# Editing an antibody Fv against a Burkholderia barstar family protein

The target was a barstar family protein from Burkholderia.

Target sequence: MTKVFVDTTKIADWPSFHRVFSQIFGFPAFYGNNMAALVDCLSYLDEPEAAMTSLHVKPGETLAIQLGAVVSFRRRCPELFVTCPQQTGPVRT

Starting Fv, with the heavy chain (HC) and light chain (LC) each numbered sequentially: VH: QVQLVQSGAEVKKPGSSVKVSCKASGGTLRRDVIIWVRQAPGQGLEWMGRIHTIFDFANYAQKFQGRVTITADKSTTTAYMELSSLRSEDTAVYYCARTRRGLNPRIPGDWGQGTLVTVSS VL: DIQMTQSPSTLSASVGDRVTITCRASQSISDALAWYQQKPGKAPKLLIYKASTLLSGVPSRFSGSGSGTEFTLTISSLQPDDFATYYCQQYYSTSLTFGQGTKLEIK

A model of the two together, with the target as the first chain:
């Protein structure tokens, strides 16, 4: 299992949401800052040759995204909290 | 090798809906991106939308937003595209395609045989 | 959406000819371009991705080039099996778009 920590104190809106995730996973400079682009990149974590991320997992490995300061984040940014990938639980790749 | 087998041709009235199936024969649909593309008679290719089956996440072309719904059923290894409020200009062959791992989730790699949908008054 | 414009719309050529089909993007797409071949009554077939990378099994007479906004597909010596319609497709954006197609016909 690969665990990734997200410092939610740096997230206040959609632009900062995408910026934080882009920095953590190492998305390419042409990252489109939308949910479809996020899903494209996260679905290719086990494909390092595709160069969609700099952080990688092994095929079949579970990814867990852990949100820091989650109570404060939920209060400040309820819409972003509901949409955040961590809400769907660990994803097996 | 996984083959994509689509449902048969349909004739529809304007204002109705159509749901085309795309079965991933000989494999699973667990970690796939299924892309839907249509082609009107004598015309070019038009992207409609796609679904990431691992996340159950679909995104649609702006032209079809609000009229198209793309879903997947992993237990039957089948993806679906439903187009509502049909008009005569929706007459086309509808293709599903699967991306190939290692390439890019936005490239339709392996294509189904196509499904002709005819919308006539 | 990123618009993809192909030229020419129709191209007449003979077996053995060298042909070039062009594809122009309305904005830079880096090298995120694919080429497809389609014969009547058949689904499209992927030939090239990343502007110039041939898929396994595609004849070496096919080649692709370009980056940014200008791209070409070249067939170095036309064979009878090559008469078809060709499409470019950008995958730079999450909103995928195809060129309008180039029909390659026997002269």
């Amino acid at each position: 299992m690969t665990k990734v920590f997200v410092d939610t104190t740096k997230i206040a809106d959609w632009p900062s949401f995408h910026r934080v995730f882009s920095q953590i996973f190492g998305f390419p400079a042409f990252y489109g800052n939308n949910m479809a682009a996020l899903v494209d990149c996260l679905s290719y974590l086990d494909e390092p040759e595709a160069a969609m991320t700099s952080l990688h997992v092994k095929p079949g490995e579970t990814l867990a995204i852990q949100l820091g300061a989650v109570v404060s984040f939920r209060r400040r940014c309820p819409e972003l909290f509901v949409t955040c990938p961590q809400q769907t639980g660990p994803v097996r790749t | 090798q996984v083959q994509l087998v689509q449902s048969g041709a349909e004739v529809k009235k304007p204002g109705s809906s159509v749901k085309v199936s795309c079965k991933a024969s000989g494999g699973t649909l667990r970690r796939d991106v299924i892309i839907w593309v249509r082609q009107a008679p004598g015309q070019g290719l038009e992207w409609m939308g796609r679904i990431h089956t691992i996340f159950d996440f679909a995104n649609y072309a702006q032209k079809f937003q609000g009229r198209v719904t793309i879903t997947a059923d992993k237990s039957t290894t089948t993806a679906y595209m439903e187009l509502s409020s049909l008009r005569s200009e929706d007459t086309a062959v509808y293709y599903c395609a699967r991306t190939r791992r290692g390439l890019n989730p936005r490239i339709p790699g392996d294509w189904g045989q196509g499904t002709l949908v005819t919308v006539s008054s | 959406d990123i618009q993809m414009t192909q030229s020419p719309s129709t191209l007449s050529a003979s077996v053995g000819d060298r042909v070039t089909i062009t594809c122009r993007a309305s904005q830079s797409i880096s090298d995120a371009l694919a080429w497809y071949q389609q014969k009547p009554g058949k689904a499209p077939k992927l030939l090239i991705y990343k502007a110039s990378t041939l898929l396994s099994g595609v004849p070496s007479r096919f080649s692709g080039s370009g980056s940014g906004t200008e791209f070409t597909l070249t067939i170095s010596s036309l064979q009878p099996d090559d008469f078809a319609t060709y499409y470019c497709q950008q995958y730079y954006s999450t909103s995928l778009t195809f060129g309008q197609g180039t029909k390659l016909e026997i002269k």

All structures, and all gains, losses and neutral effects described here, were computed rather than measured.

## HC F57I/HC P105I/LC T94Q

Modeling suggested that, with HC F57I/HC P105I/LC T94Q, the Fv lost much of its affinity for the target. In the starting design, HC F57 in CDR-H2 lay against target M35, A36 and V39, HC P105 in CDR-H3 against target D40, Y44 and M52, and LC T94 in CDR-L3 against target A36 and A37. The mutant could not be placed reliably on the target. Reshaping these packing residues together may have spoiled the fit, but no single edit could be blamed. The starting design remained the current lead.

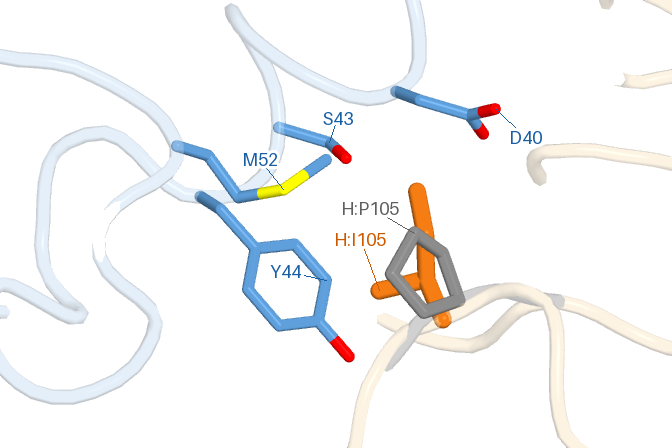
HC P105I, laid onto the starting pose near target D40, S43, Y44 and M52, with the old side chain gray, the new one orange and target residues blue. Here and below, any dashes link polar atoms that lie close in one sampled model; only those that persist from model to model count as bonds in the text.

## HC R50Y/F57V/N104M

With HC R50Y/F57V/N104M, the predicted hold on the target loosened greatly. HC R50 in CDR-H2 had formed a salt bridge with target D40, which a neutral tyrosine cannot replace. Valine also offered less surface than the HC F57 ring, while HC N104 in CDR-H3 had only grazed target Y44 and M52. No trustworthy pose emerged, so the lost charge and reduced packing were only plausible causes. The edits were discarded.

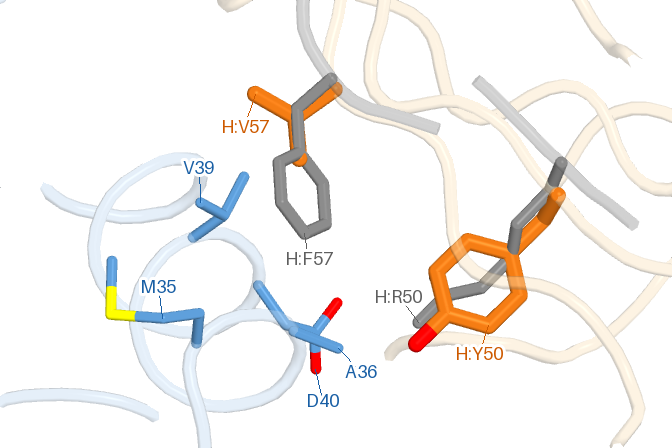
HC F57V and R50Y, with target M35, A36, V39 and D40.

## HC G102S

The computed effect of HC G102S on binding was neutral. This CDR-H3 glycine had brushed target Y44 and E47, and serine brushed only E47. Elsewhere, LC T94 gained a hydrogen bond to target N34, while HC R31 in CDR-H1 lost one to the backbone of target S43. The position seemed to have room for a small side chain without profiting from it, and the current lead stood.

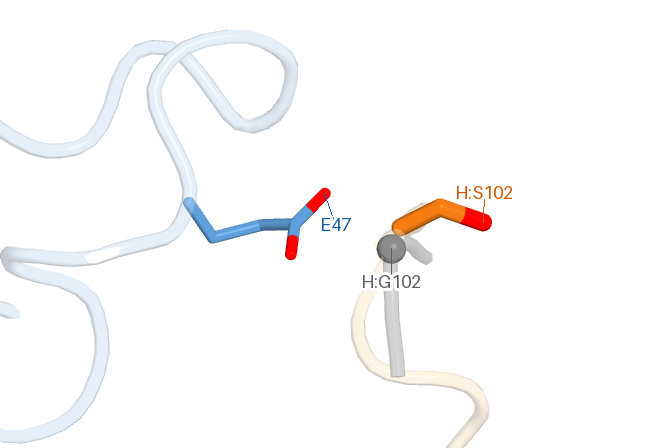
HC G102S beside target E47.

## HC T53P

Judged against the current lead, the modeled hold of HC T53P was neither firmer nor looser. Neither threonine nor proline at this CDR-H2 position made lasting contact with the target, though nearby HC F55 stopped packing against target L42. The loop apparently tolerated proline's restricted backbone. The edit was not adopted here.

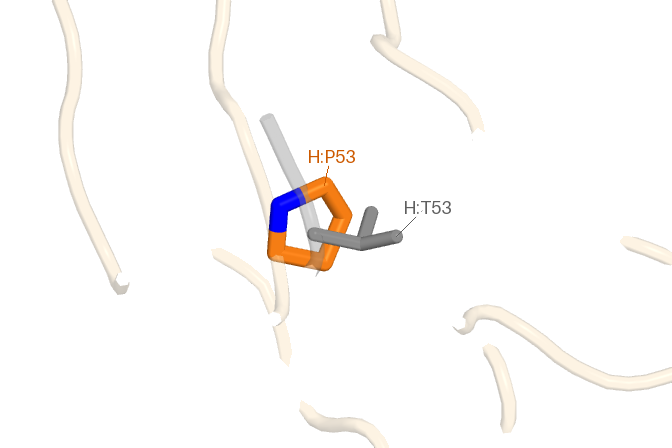
HC T53P, with no target residue close enough to be drawn.

## LC T94I

LC T94I was predicted to disfavor complex formation strongly. Threonine had fitted against target A36 and A37, whereas the isoleucine mutant had no dependable pose. Isoleucine keeps the branched shape but adds bulk and drops the hydroxyl, so crowding or lost polarity could have been responsible. The glutamine tried here earlier was also larger than threonine, consistent with a tight space, although it came with other edits. Threonine stayed.

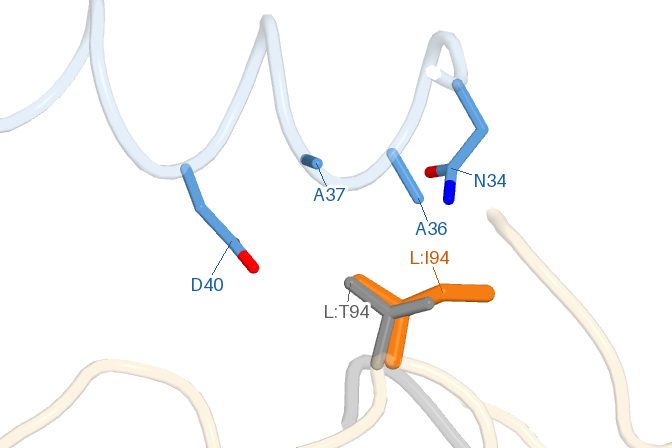
LC T94I, with target N34, A36, A37 and D40.

## LC A32L

Applied to the current lead, LC A32L favored binding in the model. Alanine in CDR-L1 had made no stable contact, but leucine reached target F30, a loop residue that LC Y92 also packed against. Covering more of that aromatic ring with a nonpolar side chain was the likely benefit. LC T94 also gained the hydrogen bond to target N34 and HC R31 lost its bond to the target S43 backbone, but the same exchange had accompanied the neutral HC G102S. This mutant became the current lead.

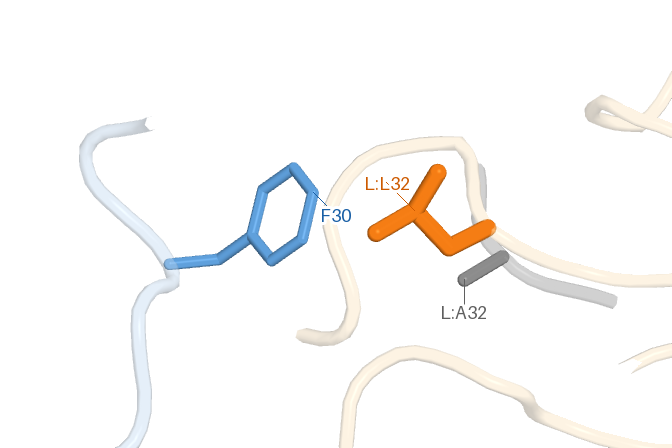
LC A32L beside target F30.

## HC R101Y

Modeling suggested that HC R101Y cost the Fv affinity. In the current lead, this CDR-H3 arginine packed against target E47 and formed a salt bridge with it. Tyrosine kept the packing but not the charge pair. HC R31 picked up a salt bridge to target E47 while leaving target T93, and HC F55 shifted from target V91 to T88. These adjustments apparently did not make up for the missing positive charge beside an acidic loop, and arginine was retained.

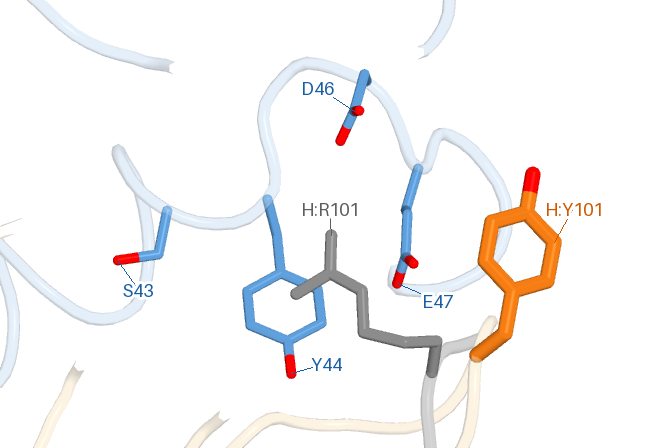
HC R101Y, with target S43, Y44, D46 and E47.

## HC I54L

With HC I54L, the predicted hold on the target was essentially unchanged. Leucine in CDR-H2 rested on target V91 as isoleucine had, and HC R31 regained its hydrogen bond to the target S43 backbone. Either aliphatic shape seemed adequate for this nonpolar contact, so the current lead kept isoleucine.

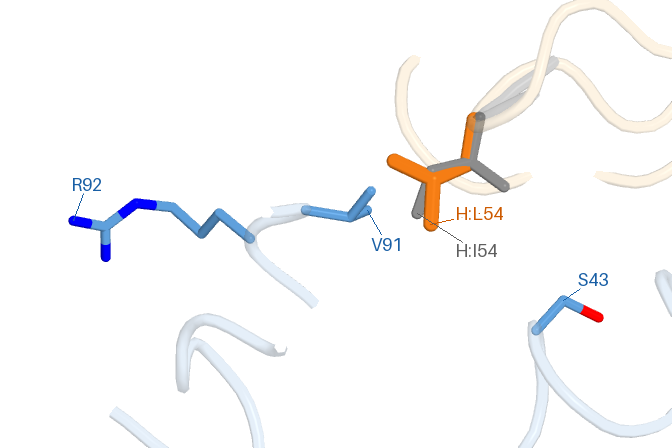
HC I54L, with target S43, V91 and R92.

## HC T99N

The computed effect of HC T99N on binding was positive. Threonine in CDR-H3 had only skimmed target Y44, whereas asparagine hydrogen-bonded to it, presumably because its amide carries polar atoms farther from the backbone. HC R30 and R31 also gained hydrogen bonds to the backbones of target R92 and S43, respectively, while the HC G102 backbone lost one to target E47. The bond to Y44 was the most direct explanation, though these shifts may have contributed. The edit joined LC A32L in the current lead.

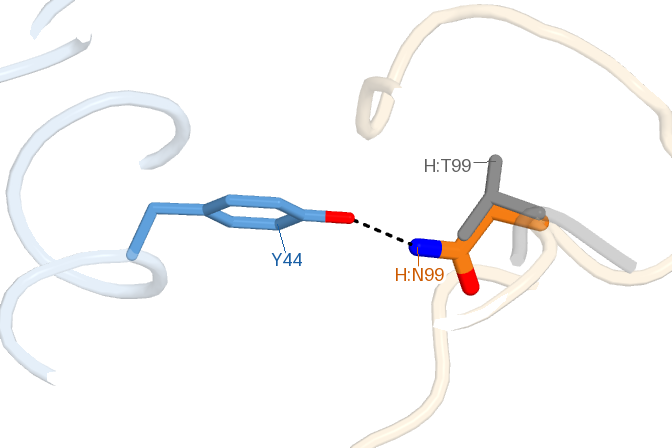
HC T99N beside target Y44.

## HC L103N

Compared with the current lead, HC L103N had a looser predicted hold. This CDR-H3 leucine had made only glancing contact with target Y44 and A50, and asparagine kept just the touch on Y44. So small a contact change did not really explain the loss; a nonpolar side chain may matter to the loop's own shape. The edit was dropped.

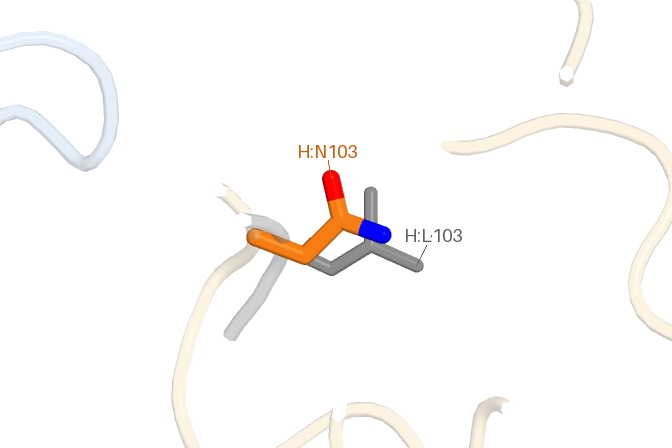
HC L103N, with no target residue near enough to be drawn.

## HC L103I

HC L103I likely left complex formation unaffected, according to the model. Isoleucine kept leucine's light contact with target Y44 and A50. Taken with the asparagine mutant, this suggested that nonpolar character mattered more here than exact branching. Leucine stayed in the current lead.

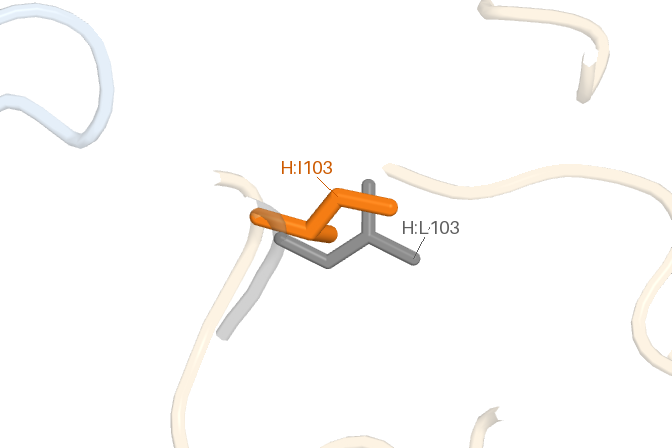
HC L103I, again with no target residue within drawing range.

## HC T53P/F55Y/G102S

Introduced into the current lead, HC T53P/F55Y/G102S was predicted to favor binding. HC F55 in CDR-H2 had packed against target V39, L42, S43 and V91. Tyrosine kept V39 and S43, gave up the others, and hydrogen-bonded to the backbone of target G89. HC P53 still made no lasting contact, and HC S102 only grazed target E47 and A50, losing glycine's touch on Y44. Elsewhere, HC R31 gained a salt bridge to target E47, HC R30 and R31 lost their bonds to the target backbone, and HC R106 stopped packing on target D40 but kept its salt bridge.

The tyrosine hydroxyl was an attractive explanation, since the other two edits had been neutral alone. However, those tests used the starting design and HC F55Y was never tried alone, so the credit belonged to the combination. All three edits were carried forward.

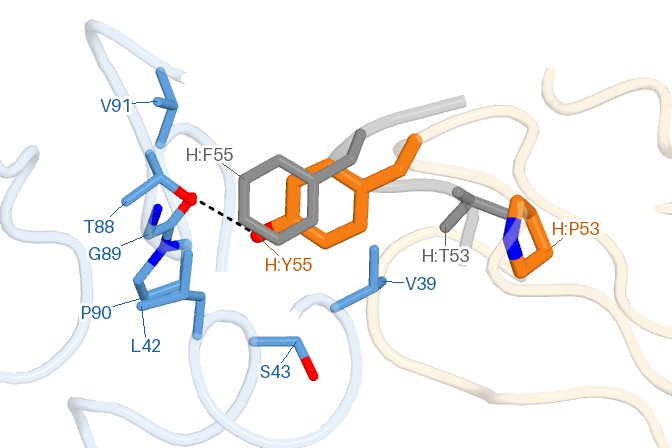
HC F55Y and T53P, with target V39, L42, S43, T88, G89, P90 and V91.

## HC D32S/HC N99T/LC L32A

Modeling suggested that the Fv lost affinity with HC D32S/HC N99T/LC L32A. The two reversions removed the hydrogen bond from HC N99 to target Y44 and the packing of LC L32 on target F30. HC position 32, in CDR-H1, had no persistent target contact as either aspartate or serine, and LC T94 gained a hydrogen bond to target N34. The loss agreed with the earlier single-edit gains, although an effect of HC D32S could not be excluded. The current lead was kept.

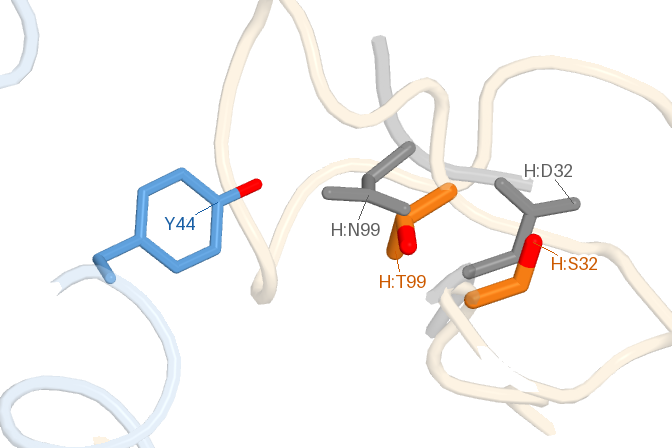
HC N99T and D32S, with target Y44.

## HC R101L

With HC R101L, the modeled hold on the target loosened sharply. In the current lead, the arginine formed salt bridges with target D46 and E47, packed against Y44 and E47, and hydrogen-bonded to the target S43 backbone, while its own backbone bonded to target Y44. Leucine merely brushed Y44 and E47, and renewed packing of HC R106 on target D40 did not compensate. As with tyrosine, an uncharged side chain seemed a poor match for this acidic patch, and the shorter leucine also forfeited the packing. Arginine remained.

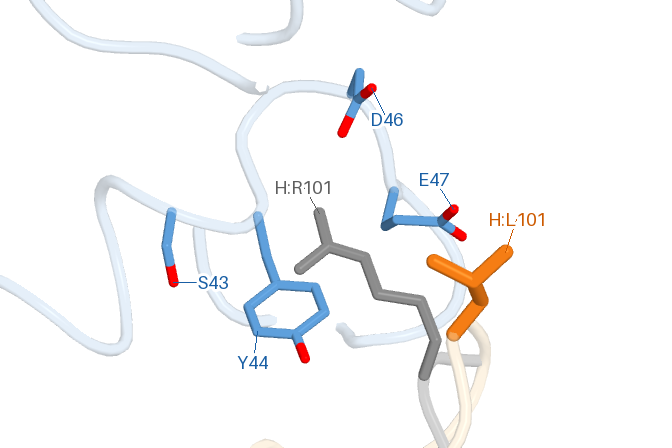
HC R101L, with target S43, Y44, D46 and E47.

## HC F57V

The predicted effect of HC F57V on binding was negative. Phenylalanine had spanned M35, A36 and V39 on a target helix, whereas valine reached only V39, probably leaving part of that nonpolar surface uncovered. The loss was milder than for the earlier triple mutant containing this edit, hinting that HC R50Y or N104M had added to the damage, though the backgrounds differed. The edit was rejected.

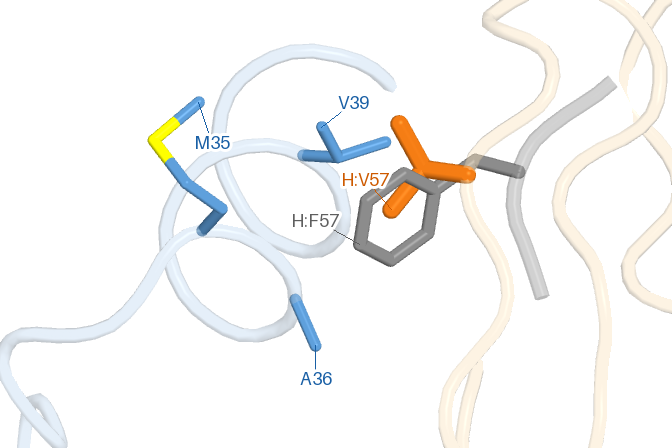
HC F57V, with target M35, A36 and V39.

## The final design and what the target favors

The best design carried HC T53P/F55Y/T99N/G102S and LC A32L. It had a confidently modeled interface and was predicted to bind far better than the starting Fv.

Final sequence: VH: QVQLVQSGAEVKKPGSSVKVSCKASGGTLRRDVIIWVRQAPGQGLEWMGRIHPIYDFANYAQKFQGRVTITADKSTTTAYMELSSLRSEDTAVYYCARNRRSLNPRIPGDWGQGTLVTVSS VL: DIQMTQSPSTLSASVGDRVTITCRASQSISDLLAWYQQKPGKAPKLLIYKASTLLSGVPSRFSGSGSGTEFTLTISSLQPDDFATYYCQQYYSTSLTFGQGTKLEIK

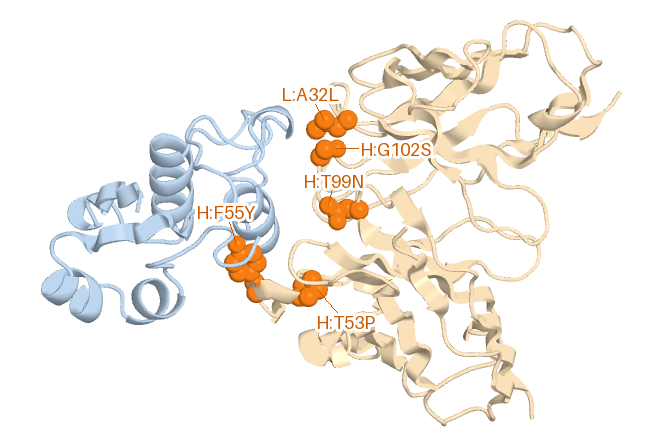
The whole final complex, with the target pale blue, the binder pale orange and side chains that differ from the start as orange spheres.

The predictions favored positive charge facing the target's acidic residues. HC R101, the best-supported case, paired with target D46 and E47, as did HC R31. HC R50 and R106 paired with target D40, with HC H52 adding a hydrogen bond, though none of these was tested alone.

Nonpolar surfaces favored side chains large enough to cover them: phenylalanine at HC 57 over target M35, A36 and V39, and leucine at LC 32 beside LC Y92 on target F30. Asparagine at HC 99 suited target Y44, against which HC P105 also packed. Tyrosine at HC 55 combined packing with a bond to the target G89 backbone, although its benefit was seen only in combination.

HC 53 and 102 tolerated the edits tried, and HC 54 and 103 accepted either leucine or isoleucine. The predictions argued against an uncharged residue at HC 101, a smaller one at HC 57, a polar one at HC 103, and a bulkier replacement for LC T94 against target A36 and A37.